The target is a response regulator receiver domain-containing protein from Pontibacter, and the binder is a nanobody.

Target sequence: MNKLTNILLVDDDPIANYVNKTLLEKIDGVEQVTTAPNGKVALQLLEQQTSPNNTPDLILLDINMPVMNGIEFMQAYKELAIEGKETIKVIILTTSNHPRDLACFTDLPIAGFLNKPLTSGKISGLLDEHFPA

Starting nanobody: QVQLQESGGGLVQAGSSLRLACAATGSTSRFLNEGWYRQAPGKQRGMVAIIWSLGAIFYADSVKGRFTISRDNAKNTVYLQMNSLKPEDTATYYCHAKELTPDLPAADYPHYWGQGTQVTVSS

A model of the two together, with the target as the first chain:
């Protein structure tokens, strides 16, 4: 059974990161919520792990970000070689139903989509689906 | 074994409506997503509409505002309501489902396809 301990939250909006981190830290068993302001920083964090305990169990990924957007991140992530990658659940956070932006994710190894804003109810649904007790 | 069965296709005039249904049988697990794809002769298969387990819905630009995807959990059936049909909507429509298998990597979640149902829209 997958246990949710470490979360990587990738969003360029520092207010969204603060609010979402606060919500996520309330989840029983979560020990670390790390934030990244774009896909490049997120990828660097994943590549530089020196401890097995630093690998996230969940990545919450915004699509529209500067430097490296969520689509570009997932394309690079697909090719990333790190230990434990297969157990990581990647869930996209989006405000958009634009088919062009979203269709490119159908061929990528993602575990789901949530519309913003992140709420306690949406978190409960995510946990029930991917981290069942 | 999961099986997907499409229904509701046919020949209609431009401007008409059709409702496709995809019934899933043999599943003991939930689906991560379900959706509709279409393929016209000589073309690549393309996404039409996808509904995700946590509520997100995607549409191709060419059908946005005219097509509506929905799901009836009690019947284990996904629907595609197709309004204001155009000749360019003519295609074989395929139902697709991706199984929700949290113990596997997401790349390994099983996929299922229906046999397809023909939709023909005459001008």
């Amino acid at each position: 059974m997958n246990k949710l301990t470490n979360i990587l939250l990738v969003d360029d909006d520092p207010i969204a990161n603060y609010v979402n981190k606060t919500l996520l830290e309330k989840i029983d068993g979560v020990e670390q919520v790390t934030t990244a302001p774009n896909g490049k920083v997120a990828l660097q964090l994943l590549e530089q792990q020196t401890s097995p305990n630093n690998t996230p169990d969940l990545i919450l990924l915004d699509i529209n970000m500067p430097v490296m957007n969520g689509i570009e991140f997932m394309q690079a992530y697909k090719e990333l070689a790190i230990e434990g990658k297969e157990t990581i659940k990647v869930i996209i956070l989006t405000t958009s139903n634009h088919p062009r932006d979203l269709a490119c994710f159908t061929d990528l190894p993602i575990a789901g989509f949530l519309n913003k804003p992140l709420t306690s109810g949406k978190i409960s649904g995510l946990l029930d689906e991917h981290f069942p007790a | 074994q999961v099986q997907l069965q499409e229904s509701g296709g046919g020949l209609v005039q431009a401007g008409s409506s059709l409702r496709l249904a995809c019934a899933a049988t043999g599943s003991t697990s939930r689906f991560l997503n379900e959706g509709w794809y279409r393929q016209a002769p000589g073309k690549q298969r393309g996404m039409v509409a996808i509904i995700w387990s946590l509520g997100a819905i995607f549409y191709a630009d060419s059908v946005k505002g005219r097509f509506t995807i929905s799901r009836d959990n009690a019947k284990n059936t996904v629907y595609l309501q197709m309004n204001s049909l155009k000749p360019e909507d003519t295609a074989t429509y395929y139902c697709h489902a991706k199984e929700l298998t949290p113990d596997l990597p997401a790349a390994d979640y099983p996929h299922y396809w229906g046999q397809g149902t023909q939709v023909t829209v005459s001008s």

The site lies toward the target's C-terminus, around the loop and strand from P109 to N115 and the neighboring helices. Numbering is sequential along each chain, not an antibody scheme, and residues belong to the nanobody unless marked as the target's. All structures and outcomes here come from computation, not from experiment. Each candidate is compared with its parent, the best design so far.

How does S29V+E34M+D103R compare with the starting design?

Result: It is computed to be unfavorable. In the parent, S29 and E34 of CDR1 make no lasting target contact, and D103 of CDR3 only grazes target M1. The candidate cannot be placed reliably on the target, so contacts do not reveal which mutation is responsible.

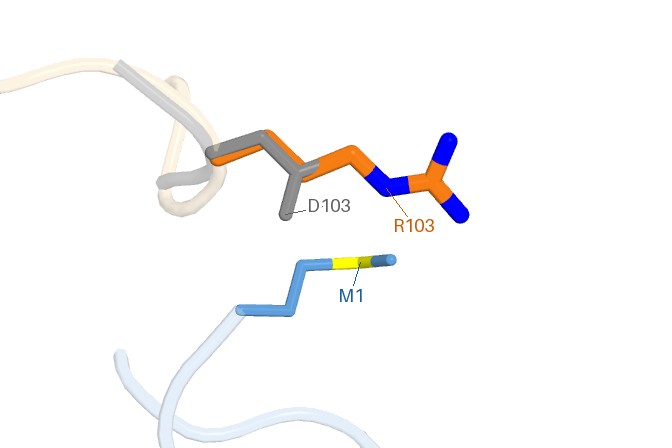
D103R near target M1, with the old side chain gray, the new one orange and target residues blue. In every panel, a dashed line is a polar contact in that particular model; the description keeps to bonds found in a majority of the models.

What does A56F do in CDR2?

Result: It comes out ahead in the prediction and is carried forward. Alanine only brushes target F113 and N115, whereas phenylalanine packs against both and reaches target L102. The ring probably covers a largely hydrophobic patch that a methyl group leaves exposed.

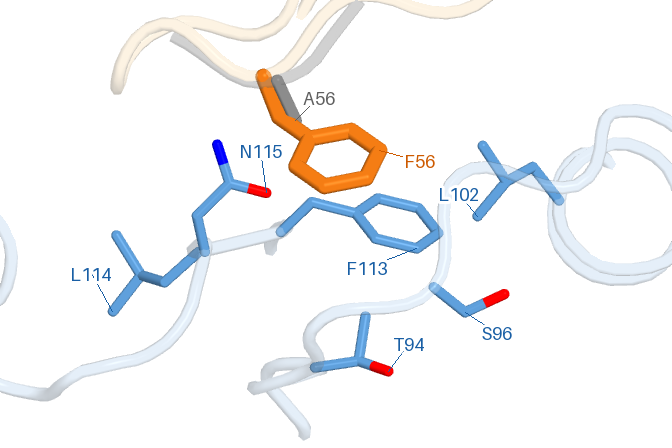
A56F among target L102, F113 and N115.

How does Y109L fare in CDR3?

Result: The calculation disfavors it. Tyrosine hydrogen-bonds to target K89, while leucine finds no steady partner. The backbone bond from L104 to target K89 also goes, although P102 gains contact with target P132. Leucine may be too short to engage the target from here.

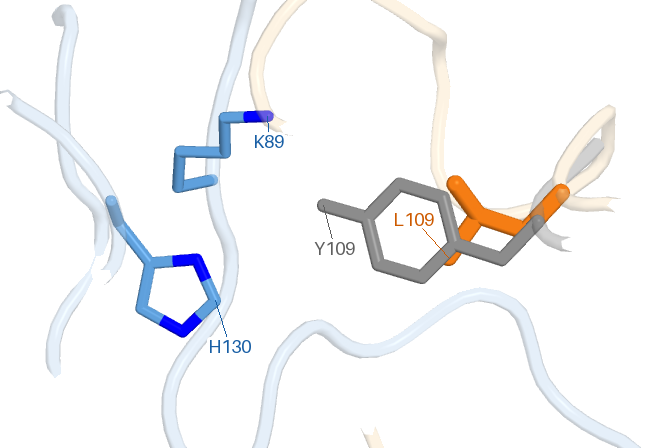
Y109L beside target K89 and H130.

What follows from K98R in CDR3?

Result: The prediction is essentially unchanged, and the parent stays. Lysine only skims target T106, and arginine makes no lasting contact in this candidate. Keeping the positive charge while giving up a marginal contact seems to matter little.

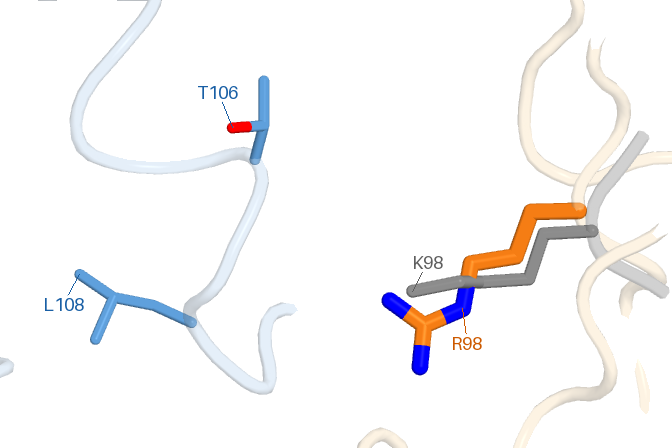
K98R near target T106 and L108.

What is the effect of L100I+P105T, both in CDR3?

Result: The pair underperforms badly in silico. The parent rests L100 against target E129 and P105 against target E86, but the candidate has no dependable binding arrangement. Branching near the backbone or losing proline's rigidity could reshape the loop, and the two effects cannot be separated.

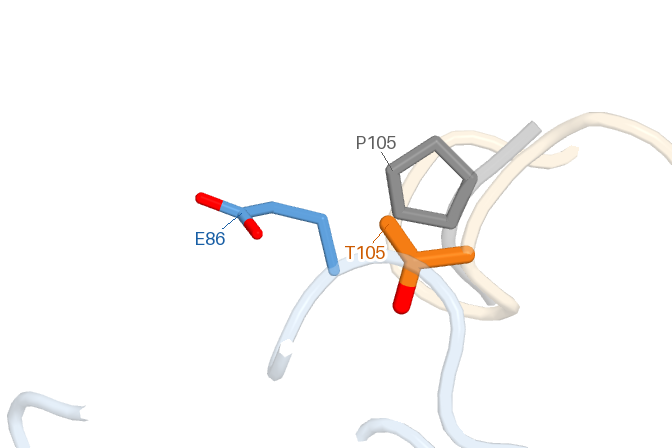
P105T beside target E86.

Where does L32N+Y109W stand against the parent?

Result: It comes out about level and is not kept. In CDR1, packing of L32 on target A111 gives way to a hydrogen bond from N32 to that residue's backbone. W109 trades tyrosine's bond to target K89 for packing on target A111 and H130, and A107 gains contact with target P109. The gains and losses may roughly cancel.

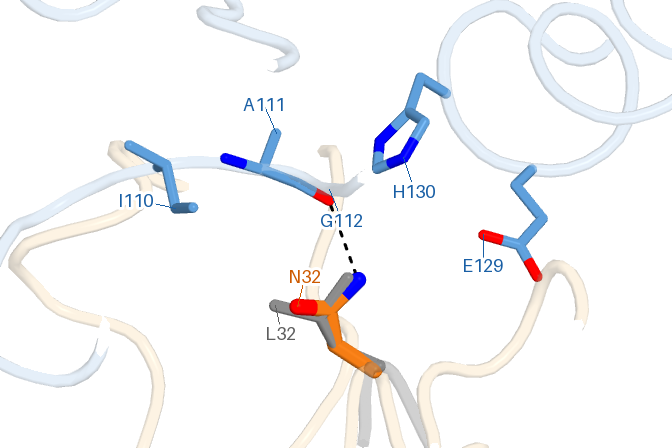
L32N with target I110, A111 and G112.

What happens with L32N+K98R?

Result: This combination is favored by the calculation and becomes the parent. N32 again bonds to the backbone of target A111, and R98, replacing a lysine that hardly reached the target, bonds to the backbone of target I110. P102 and A107 gain packing on target P132 and P109, respectively. Since K98R alone changes little, the two polar side chains may cooperate in holding adjacent backbone groups of the target loop.

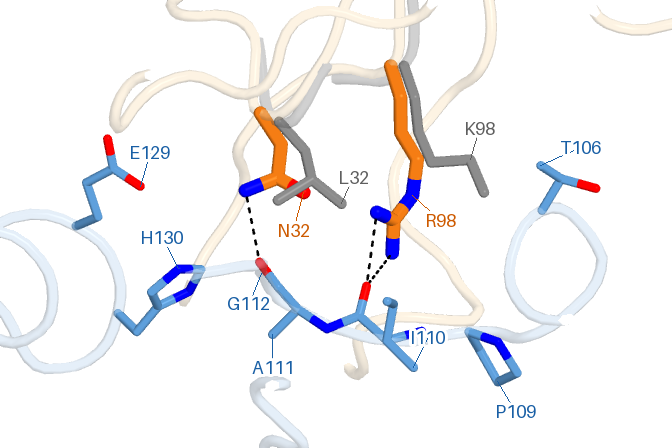
L32N+K98R along target P109, I110, A111 and G112.

How is N32K+P102A predicted to affect binding?

Result: It is expected to reduce affinity sharply. The parent's N32 bonds to the backbone of target A111, while P102 in CDR3 makes a backbone hydrogen bond to target K89 and lies against target H130 and P132. No reliable complex emerges for the candidate. Lysine may be too long for its site, or alanine may loosen the loop.

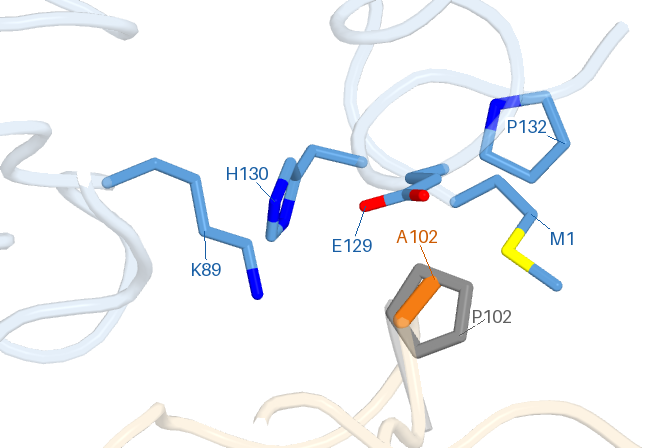
P102A near target K89, H130 and P132.

What does T28G+S29V+Y109W bring?

Result: It outperforms the parent in silico, and all three mutations are carried forward. Positions 28 and 29 in CDR1 have no steady target contact before or after. W109 packs against target A111 and H130, while the bonds from Y109 and the L104 backbone to target K89 disappear. The broad indole ring plausibly suits this surface, but the CDR1 mutations could act through loop shape, so no single change earns the credit.

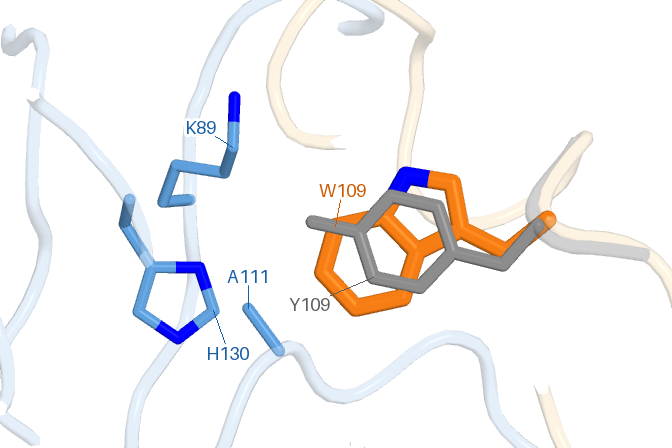
Y109W with target K89, A111 and H130.

How does L54K+A107L perform?

Result: It falls far behind in the prediction. In the parent, L54 of CDR2 nestles among target L114, G125, L126 and E129, and A107 of CDR3 touches target P109. The candidate's placement is uncertain. Burying a charge among the target's leucines could be costly, as could crowding its proline.

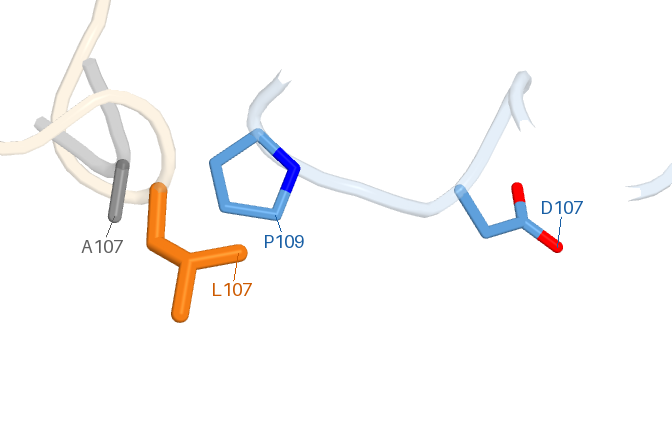
A107L near target D107 and P109, with the candidate laid onto the parent's pose.

What comes of D103S+A106F in CDR3?

Result: It is computed to be strongly unfavorable. Serine gives up aspartate's faint contacts with target M1 and N2. F106 keeps alanine's packing on target P109, adds target I110 and A111, and forms a backbone-to-backbone hydrogen bond with target E86. Elsewhere, however, L54 loses target L126, and framework residues D61 and K64 lose target P99 and N97, respectively. The local gains may come at the price of shifting the whole nanobody.

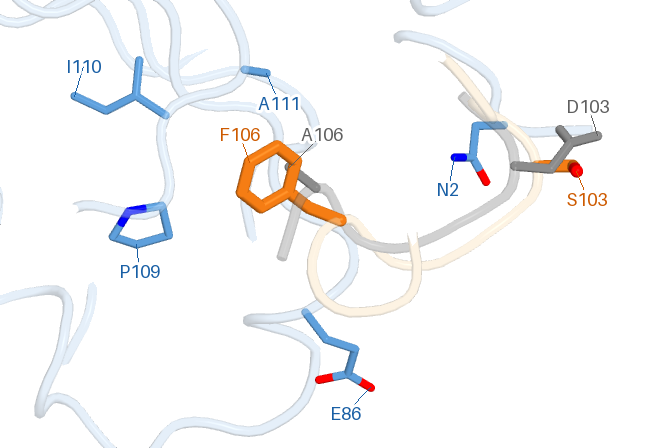
D103S+A106F with target N2, E86, P109, I110 and A111.

How does L100A compare with the parent?

Result: It comes out behind in the prediction. Alanine still touches target E129, as leucine does, but L54 loses its packing on that residue. New hydrogen bonds appear from R30 to the backbone of target D128 and from N32 to target E129. The contacts do not clearly explain the loss, though leucine's shape may support a closer fit.

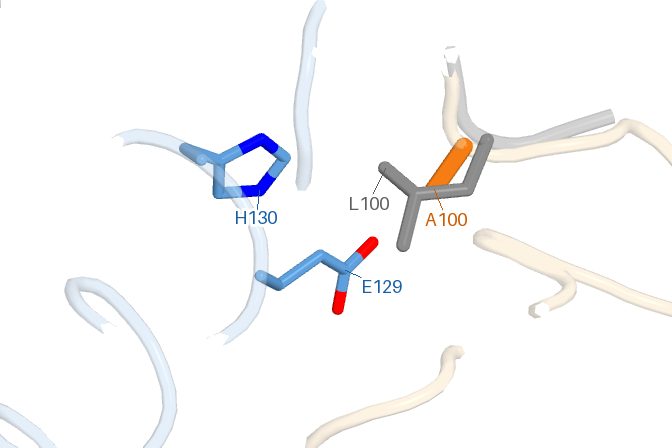
L100A beside target E129 and H130.

What does the calculation make of R30Y+R98F?

Result: It strongly disfavors the pair. In the parent, R30 of CDR1 only brushes target D128 and E129, while R98 bonds to the backbone of target I110. A phenylalanine side chain cannot donate that bond, which is a plausible cause. With two mutations and no trustworthy model of the complex, it remains unproven.

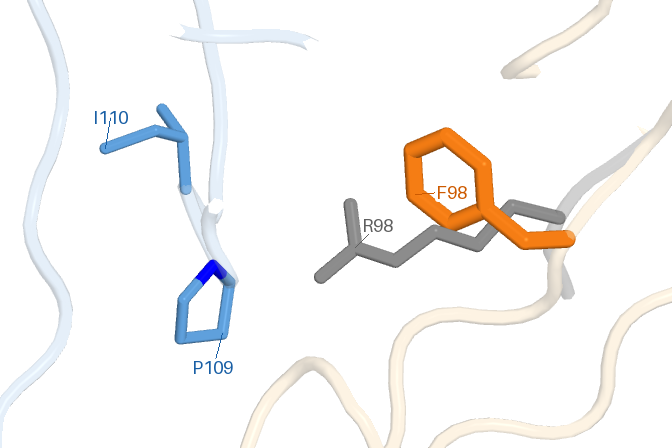
R98F near target P109 and I110, with the candidate superimposed on the parent's pose.

How does N32Y+A107F fare?

Result: A large drop in affinity is predicted. Aromatic rings replace two compact side chains, N32 at the backbone of target A111 and A107 against target P109. There may be too little room along this target loop, although the candidate's position is too uncertain to show a specific clash.

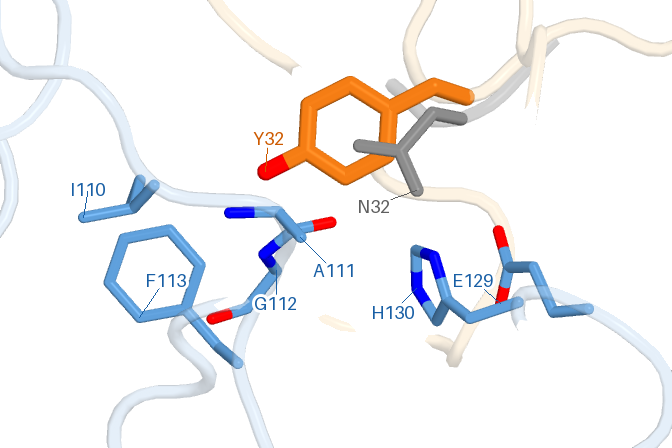
N32Y among target A111, G112, E129 and H130.

What is the outcome of L100R?

Result: It underperforms by a wide margin in silico. Leucine packs against target E129, and arginine might seem a natural partner for that acidic residue, yet no convincing complex forms in the model. Together with L100A, this suggests that the position depends on leucine's size and shape more than on charge pairing.

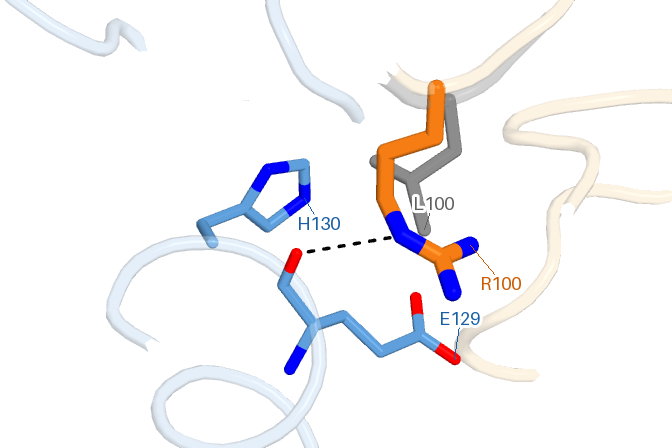
L100R next to target E129 and H130.

Where does R30Y+N32W+P105Y land?

Result: It lands far behind the parent in the prediction. The mutations replace R30 at the edge of the interface, the N32 amide that bonds to target A111, and the proline resting on target E86. The new contacts cannot be read with confidence. Added bulk may disrupt CDR1, CDR3 or both.

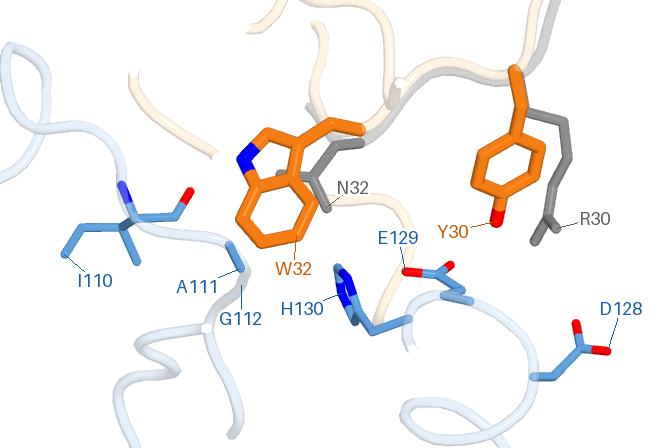
R30Y+N32W near target A111, D128 and E129, with the candidate overlaid on the parent's pose.

What does L54V+F58L do in CDR2?

Result: It is computed to be highly unfavorable. In the parent, L54 reaches between target L114 and the helix bearing target L126, and F58 lies against target L102, T106 and F113. The candidate has no well-defined placement. Both replacements are hydrophobic but smaller, so either may leave its site underfilled.

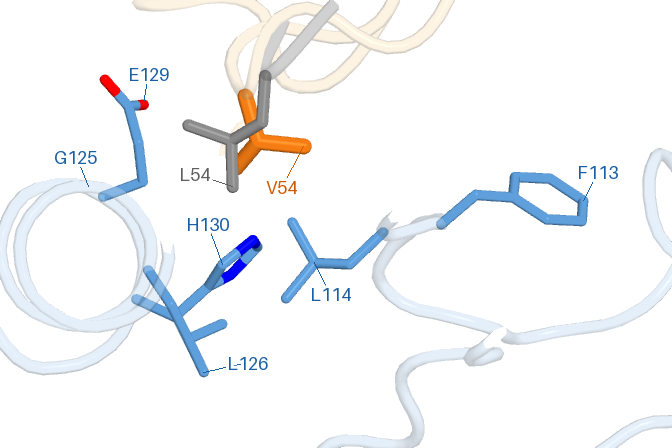
L54V among target L114, G125, L126 and E129.

How does L54F alone compare?

Result: It is expected to reduce affinity greatly. Phenylalanine retains leucine's contacts with target L114, G125 and E129 but loses target L126, and framework D61 parts from target P99. The ring probably cannot seat as leucine does. A site selective for shape would also fit the results for the lysine and valine candidates.

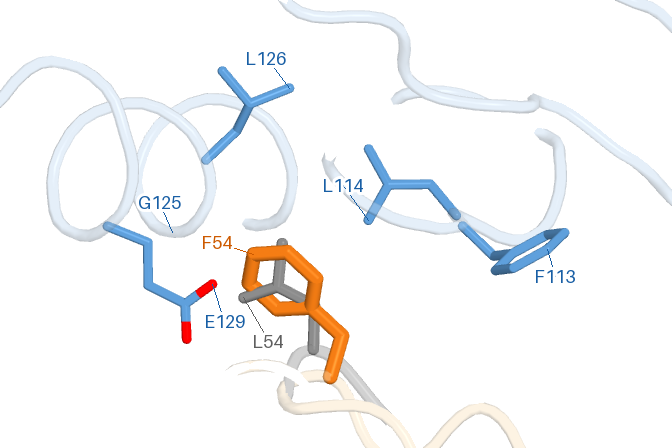
L54F among target F113, L114, G125, L126 and E129.

The best design overall is T28G+S29V+L32N+A56F+K98R+Y109W. It comes out far ahead of the starting nanobody in the prediction, and its interface is modelled with confidence.

Final nanobody: QVQLQESGGGLVQAGSSLRLACAATGSGVRFNNEGWYRQAPGKQRGMVAIIWSLGFIFYADSVKGRFTISRDNAKNTVYLQMNSLKPEDTATYYCHARELTPDLPAADWPHYWGQGTQVTVSS

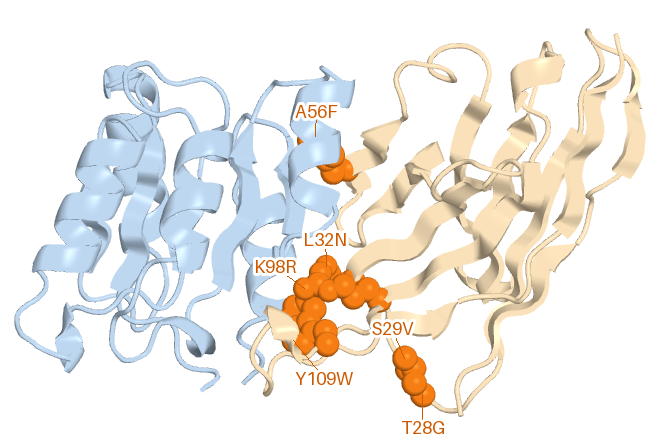
The final complex, with the target pale blue, the nanobody pale orange and the side chains that differ from the start as orange spheres.

The predictions favor a binder that covers the target's strand around F113 with hydrophobic CDR2 side chains: aromatic rings at W52, F56 and F58, and leucine at 54. Phenylalanine at 56 is the one gain traced to a lone mutation. Along the adjacent target loop, they favor the hydrogen-bonding pair N32 and R98, which meet the backbone of target A111 and I110. Target E129 is met by a hydrogen bond from S53 and packing from L100. In the rest of CDR3, the favored design has prolines at 102 and 105, alanines at 106 and 107 against target P109, and a large aromatic at 109.

The calculations argue against phenylalanine at 54, alanine or arginine at 100, and leucine at 109. With less certainty, because the mutations come in combinations, they also discourage long or bulky residues at 32, 106 and 107, a charge at 54, smaller side chains at 54 and 58, phenylalanine at 98, and replacing either proline. Extra contacts at one spot are no guarantee of a better prediction when others are lost across the interface.